Scientist: The target is a Prevotellaceae lysidine-tRNA(Ile) synthetase C-terminal domain-containing protein, or possibly one domain of it: MHIPETGTYVLSDNLKLKVETEECGDRYEPSRAADCACLDASDIKFPLTLRHIQPGDRFVPFGMTGTKLVSDYLTDRKKNIFEKRAQLVLTDAQQRILWLVGERTDNRFRITPHTQRALRLTLQ

The starting binder is this nanobody: QVQLVESGGGLVQAGGSLRLSCAASGSTSSILLMGWYRQAPGKQRELVATIERDGSTDYADSVKGRFTISRDNAKNTVYLQMNSLKPEDTAVYYCRHFFPGRNSPALYWGQGTQVTVSS

Predicted structure:
């Protein structure tokens, strides 16, 4: 699925992805919900791509410093083959994984004290 | 519930020094990043200094060479050593901690401690 801009995108009959940008003032609080991801938007450029995982996909799980295969990450989280086949990723225009949708963001795009603008991704 | 407690603020004459501390309680998680911000009356809150888990630091240009941030990971405590204080450093100083979260860091602010530098 191609995501050219902010908006709400229908993923299935019962699932939507809301894509927003927001300014990070002194009262900004990222969501703590598992179905919401807040990323530093400064280096993220549209269009984004929503797709299923592919062999060899790698990312840096939020809170970690090393690159990890998406398949290994999901195995460590005890995901079965059907859950892996259903797993979506959101990628930027450079094909960098931003979010294992509903599971884990990439640490390269984490919110920091220097973040001025954030991308907010919400499953509805 | 995480609580952040600042201490060490007060009144000091220009050229003097203060040491701020901020202790985090109520969490067993390793803190990703600790930082100090300040806000003078009528102004926006500004970043003063940060220290990451690996010890990497960053400072606002206005405080470089005068302020030193440090952390004690065993106590979940961040310190700000403020030397050569100027009246322009007068502000409420807030600590901020970035805790691990699932997709995004959990951010906590302290209640603030007043620093007043008299001429």
């Amino acid at each position: 699925m191609h995501i050219p801009e902010t908006g709400t995108y229908v993923l299935s009959d019962n699932l939507k992805l809301k894509v927003e940008t927001e300014e990070c003032g002194d009262r900004y609080e990222p969501s703590r919900a598992a179905d919401c991801a807040c990323l530093d938007a400064s280096d993220i450029k549209f269009p984004l791509t929503l797709r299923h995982i592919q062999p060899g996909d790698r990312f840096v799980p939020f809170g970690m410093t090393g690159t990890k295969l998406v398949s290994d990450y999901l195995t460590d989280r005890k995901k079965n083959i059907f859950e892996k086949r259903a797993q979506l990723v959101l990628t930027d225009a450079q094909q960098r994984i931003l979010w294992l949708v509903g599971e884990r963001t990439d640490n390269r795009f984490r919110i920091t004290p220097h973040t001025q603008r954030a991308l907010r991704l919400t499953l509805q | 519930q995480v609580q952040l407690v600042e201490s060490g603020g007060g009144l000091v004459q220009a050229g003097g020094s203060l040491r701020l501390s901020c202790a985090a309680s109520g969490s067993t998680s390793s803190i990703l990043l600790m930082g100090w911000y300040r806000q003078a009356p009528g102004k926006q809150r500004e970043l003063v200094a940060t220290i990451e888990r690996d010890g990497s630091t960053d400072y606002a240009d206005s405080v470089k060479g005068r302020f030193t941030i440090s952390r004690d990971n065993a106590k979940n405590t961040v310190y700000l050593q403020m030397n050569s204080l100027k009246p322009e450093d007068t502000a409420v100083y807030y600590c901020r901690h970035f805790f691990p979260g699932r997709n995004s860091p959990a951010l906590y602010w302290g209640q603030g401690t007043q620093v007043t530098v008299s001429s």

How does it sit on the target?

Colleague: It has no reliable predicted placement. All structures and binding effects here are a model's informed guesses, not measurements. Residues are numbered sequentially along each chain, without an antibody scheme.

Scientist: With no settled pose, Met34 in the binder's CDR1 has no contacts to go by. So if I introduce Met34Val, does binding go down?

Colleague: No, it's predicted to go up, and this candidate becomes the parent for the next swap. The binder now has a defined pose, though Val34 makes no consistent target contact. Perhaps the smaller, branched side chain helps indirectly, by supporting the loops.

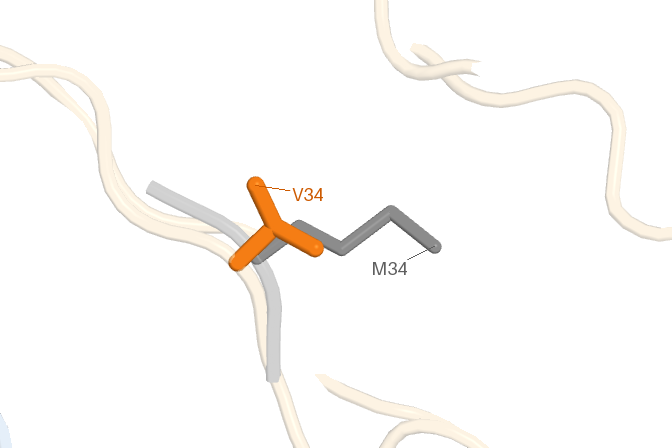
Met34Val, with the old side chain gray and the new one orange; target residues, blue in close-ups, are too distant to appear. Dashes in these pictures mark polar contacts in a single prediction; the text goes by what most predictions agree on, which may be fewer bonds.

Scientist: In CDR3, Ser104 hydrogen-bonds to the backbone of target Cys38. Does the Ser104Leu variant lose affinity?

Colleague: Yes, much of the predicted affinity is lost, so serine stays. The candidate can no longer be placed reliably. Leucine has no hydroxyl for that bond, and its bulk probably fits poorly so near the target's backbone.

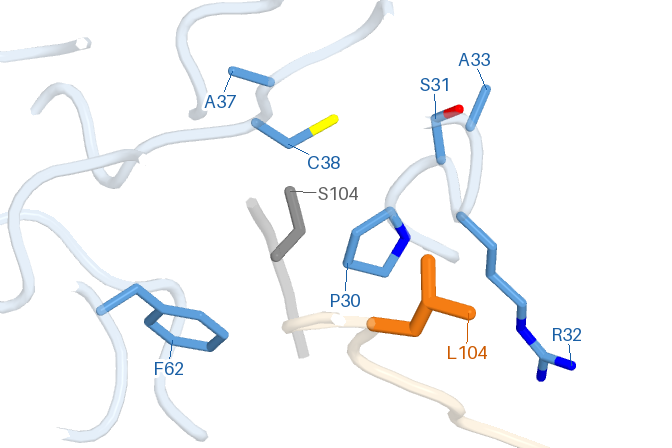
Ser104Leu laid onto the parent's pose, with target Pro30, Ser31, Cys38 and Phe62.

Scientist: Asp58 in CDR2 hydrogen-bonds to target His114. Would Asp58Tyr hurt how this binder sticks?

Colleague: No, it's predicted to help, actually, and the swap carries forward. Tyr58 rests against His114 instead of bonding to it. Contact between the rings may be worth more than a polar bond that competes with water.

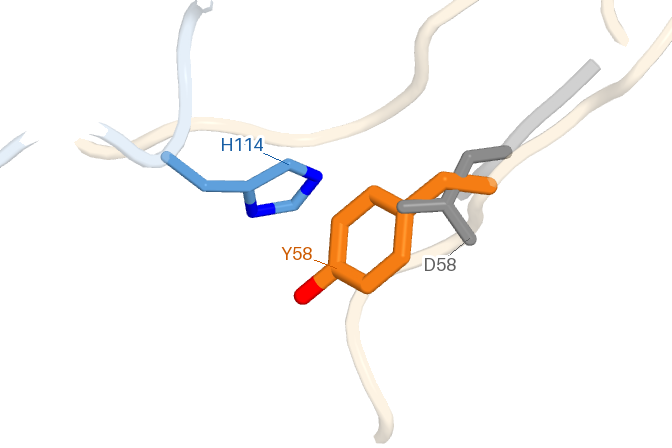
Asp58Tyr beside target His114.

Scientist: Leu107 in CDR3 lies against target Pro30. If I introduce Leu107Gly, does binding go down?

Colleague: Yes, predicted binding drops sharply, and the parent keeps leucine. No dependable pose remains. Glycine probably costs twice, removing a hydrophobic partner for the proline ring and loosening the loop.

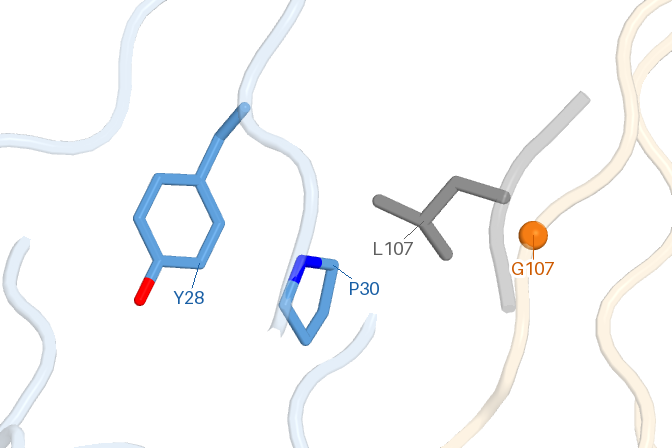
Leu107Gly with target Tyr28 and Pro30.

Scientist: Next door, binder Ala106 only grazes target Arg32. Does the Ala106Ile variant lose affinity?

Colleague: No, it gains predicted affinity and becomes the parent. Ile106 packs against Arg32, although binder Tyr108 loses its hydrogen bond to that residue. Arginine has a long aliphatic stem, which may offer the larger side chain a useful surface.

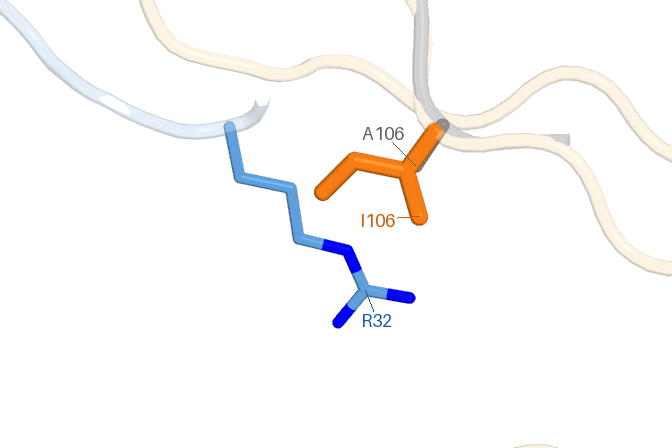
Ala106Ile beside target Arg32.

Scientist: Phe98 in CDR3 sits against target Thr112 and Pro113. Would Phe98Trp hurt binding?

Colleague: Yes, it's predicted to hurt, so phenylalanine stays. Tryptophan keeps both contacts and also reaches target Ile111, so the contacts don't explain the loss. The larger ring may simply be harder to accommodate.

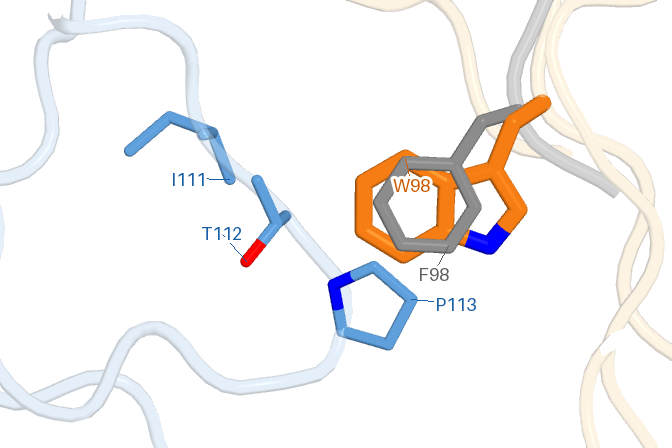
Phe98Trp with target Ile111, Thr112 and Pro113.

Scientist: In CDR1, Ser30 has no regular target contact and Leu33 touches target Pro113, while binder Tyr58 lies against target His114. If I introduce Ser30Arg/Leu33Ala/Tyr58Asp, does binding go down?

Colleague: No, modelled binding goes up, and all three carry forward. Arg30 finds no steady partner, Ala33 still touches Pro113, and the restored Asp58 both bonds to and packs against His114.

Elsewhere, binder Tyr37 bonds to the Pro113 backbone, and binder Thr50 and Phe98 gain packing with target His114 and Ile111, respectively. Binder Arg102 loses its bond to the backbone of target Gly102, and binder Asn103 its packing with target Trp99. The nanobody may settle closer around Pro113, but no single swap can take the credit.

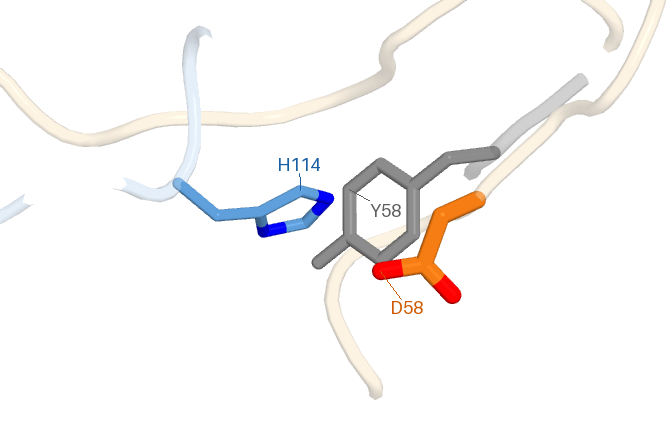
Tyr58Asp, one of the three swaps, beside target His114.

Scientist: Binder Ser104 still bonds to the backbone of target Cys38. Does the Ser104Arg variant lose affinity?

Colleague: Yes, the predicted loss is large, and the parent stands. The arginine leans on Cys38 and bonds to the backbone of target Ser31 instead. Binder Asn103 gains bonds to the target's backbone, but framework Arg45 loses its salt bridge and packing with target Asp26, and binder Phe98 loses target Ile111. Making room for the long side chain probably shifts the wider interface.

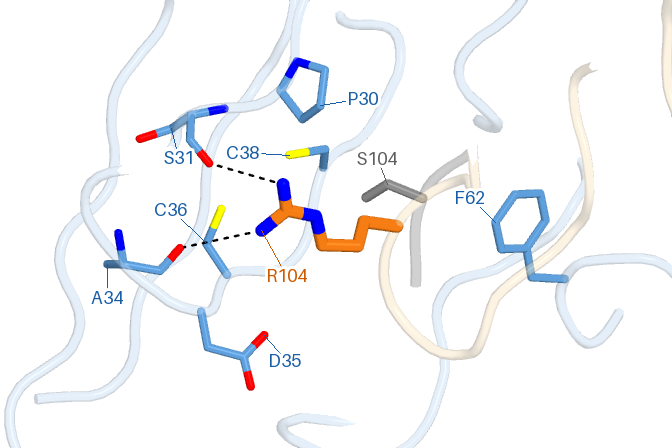
Ser104Arg with target Pro30, Ser31, Cys36 and Cys38.

Scientist: Ile31 in CDR1 has no lasting contact with the target. Would Ile31Pro hurt how the binder sticks?

Colleague: No, it's expected to help, and this is the new parent. Pro31 has no lasting contact either. Binder Arg96 and Arg102 gain bonds to the backbones of target Asp26 and Gly102, respectively, though Arg102 also nears the like charge of target Arg77. Binder Tyr37 and Arg53 lose bonds to the target's backbone. Proline may act indirectly by stiffening CDR1.

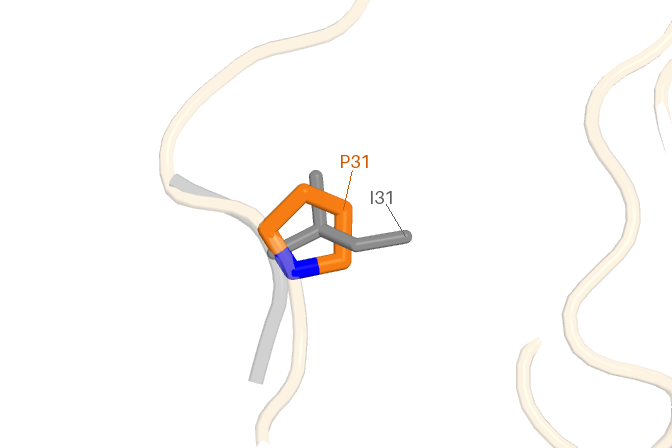
Ile31Pro, with no target residue near enough to draw.

Scientist: Binder Ile106 rests on target Arg32. If I introduce Ile106Trp, does binding go down?

Colleague: Yes, it drops in the prediction, so isoleucine stays. Tryptophan still covers Arg32, but binder Arg96 loses its bond to target Asp26, and binder Ser104 loses packing with target Pro30. The big ring probably nudges CDR3 out of position.

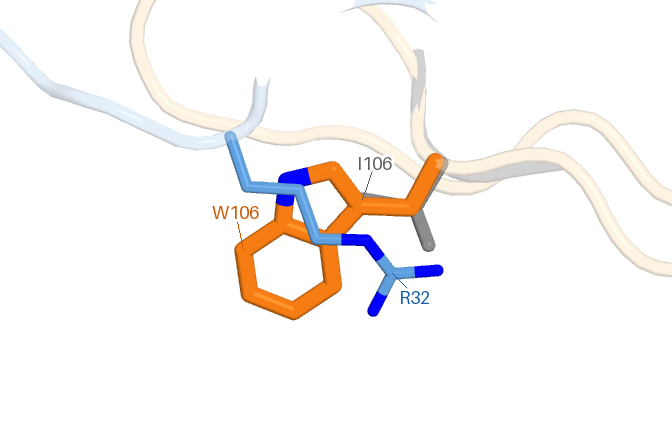
Ile106Trp beside target Arg32.

Scientist: In the parent, Ser104 touches target Pro30 and bonds to the backbone of target Cys38. Does the Ser104Tyr variant lose affinity?

Colleague: Yes, predicted affinity falls steeply, and the swap is dropped. Tyrosine packs against target Ser31 and Cys38 and bonds to the backbone of target Ala33. Binder Arg102 trades contacts with target Ala34 and Gly102 for new ones with target Arg104 and Thr105, and binder Arg96 loses target Asp26. Aliphatic, charged and aromatic replacements all fare badly, suggesting that this spot needs serine's small size and closely held hydroxyl.

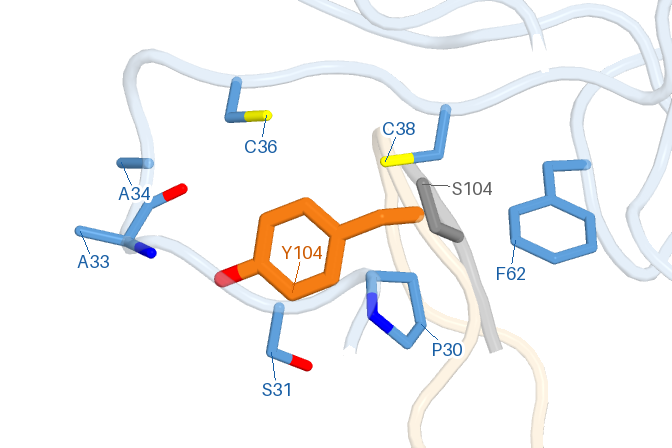
Ser104Tyr with target Pro30, Ser31, Ala33 and Cys38.

Scientist: Back to binder Ile106, packed against target Arg32. Would reverting it with Ile106Ala hurt binding?

Colleague: Yes, it's predicted to hurt, so the parent is unchanged. Alanine hardly reaches Arg32, and binder Ser104 loses its contact with target Pro30. Isoleucine seems to offer a good size between alanine and tryptophan.

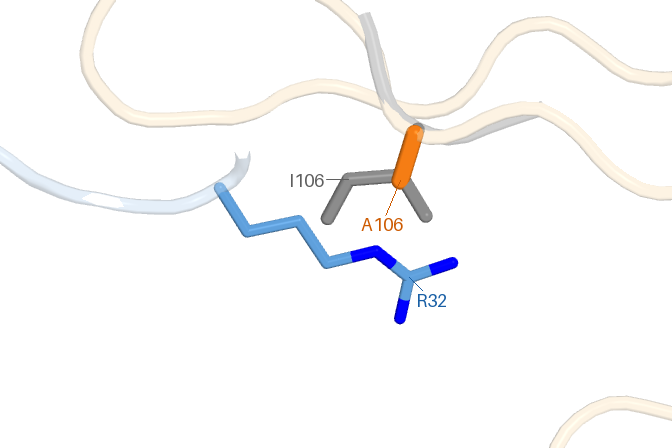
Ile106Ala beside target Arg32.

Scientist: Binder Asp58 has both packing and a hydrogen bond with target His114. If I introduce Asp58Asn, does binding go down?

Colleague: No, predicted binding holds about steady, and the parent keeps aspartate. Asparagine retains the packing without the bond, while binder Thr50 picks up a bond to His114. Together with the tyrosine result, this suggests that contact with the histidine matters more here than a negative charge.

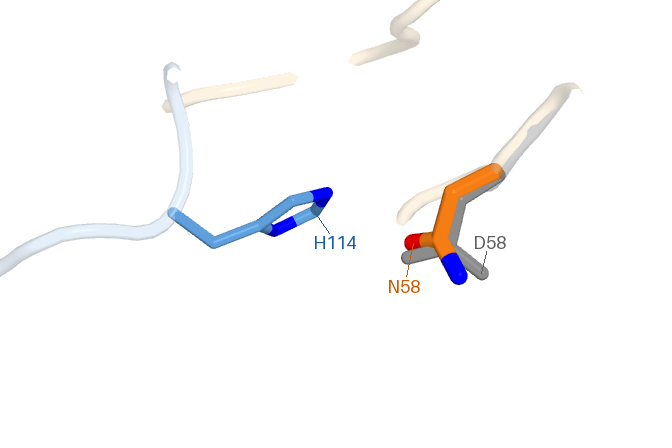
Asp58Asn beside target His114.

Scientist: Besides Asp58 on target His114, the parent has Gly101 in CDR3 brushing target Phe62 and Arg104. Binder Arg102 touches target Ala34, forms a salt bridge with target Glu103, and bonds to the backbones of target Gly102 and Glu103. It lies near the positive target Arg77 and Arg104, and its own backbone bonds to the latter. Does the Asp58Glu/Gly101Ala/Arg102Ile variant lose affinity?

Colleague: Yes, a great deal by the prediction, and none of these swaps is kept. Glu58 and Ala101 preserve the old contacts, but Ile102 retains only its backbone bond. Binder Arg96 also loses target Asp26, and binder Ser104 loses target Pro30. Removing arginine's polar network is a likely cause, though the combined swaps prevent a firm attribution.

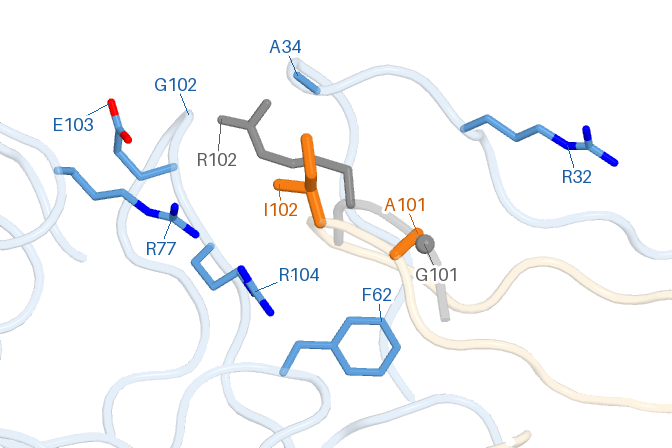
Arg102Ile and Gly101Ala with target Ala34, Phe62, Arg77, Gly102, Glu103 and Arg104.

Scientist: Binder Phe98 now spans target Ile111, Thr112 and Pro113. Would Phe98Leu hurt how it sticks?

Colleague: Yes, it's expected to hurt, so phenylalanine remains. Leucine loses Ile111. Binder Tyr37 regains its bond to the Pro113 backbone, but binder Arg96 loses bonds to target Asp26 and Tyr28, and binder Asn103 its bond to target Trp99. Phenylalanine apparently fits this surface better than either a smaller or a larger side chain.

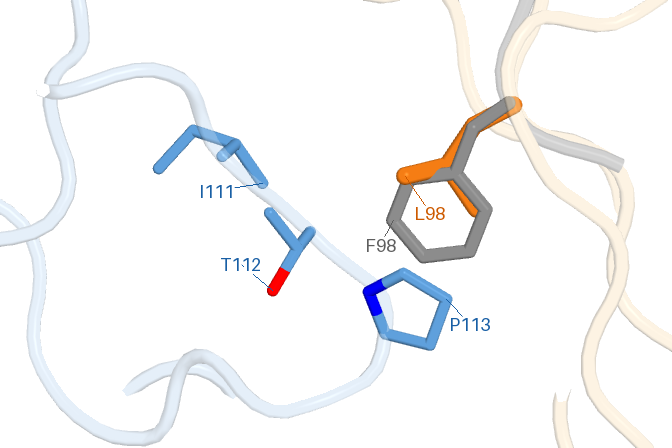
Phe98Leu with target Ile111, Thr112 and Pro113.

Scientist: Which candidate is best overall?

Colleague: The one carrying Ser30Arg/Ile31Pro/Leu33Ala/Met34Val/Ala106Ile, with position 58 back at aspartate. Its predicted binding is far better than the start's, and its interface is modelled with confidence. Its sequence is: QVQLVESGGGLVQAGGSLRLSCAASGSTSRPLAVGWYRQAPGKQRELVATIERDGSTDYADSVKGRFTISRDNAKNTVYLQMNSLKPEDTAVYYCRHFFPGRNSPILYWGQGTQVTVSS

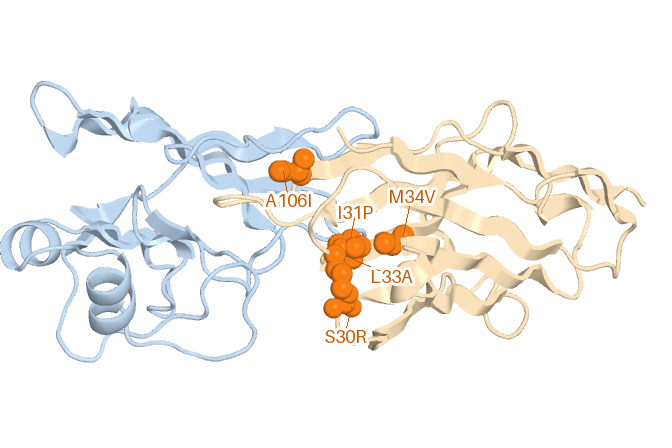
The final complex, with the target pale blue, the binder pale orange and side chains that differ from the start as orange spheres.

Scientist: So what does this target want from a binder?

Colleague: The predictions favor an interface led by CDR3, with a small, hydrogen-bonding Ser104 at the backbone of target Cys38. They also favor closely fitted hydrophobic side chains: binder Phe98 over target Ile111 to Pro113, Ile106 on target Arg32, and Leu107 on target Pro30. Binder Arg96, Arg102 and Asn103 supply polar bonds, largely to the target's backbone, though none is swapped alone.

Around that core, binder Arg45 and Glu52 form salt bridges with target Asp26 and Arg110, respectively, and position 58 accepts several side chains that can lie against target His114. In CDR1, Pro31 and Val34 are favored without steady target contact. The predictions argue against bulk at binder position 104, tryptophan at 98 or 106, trimming 98, 106 or 107, and probably against giving up the arginine at 102.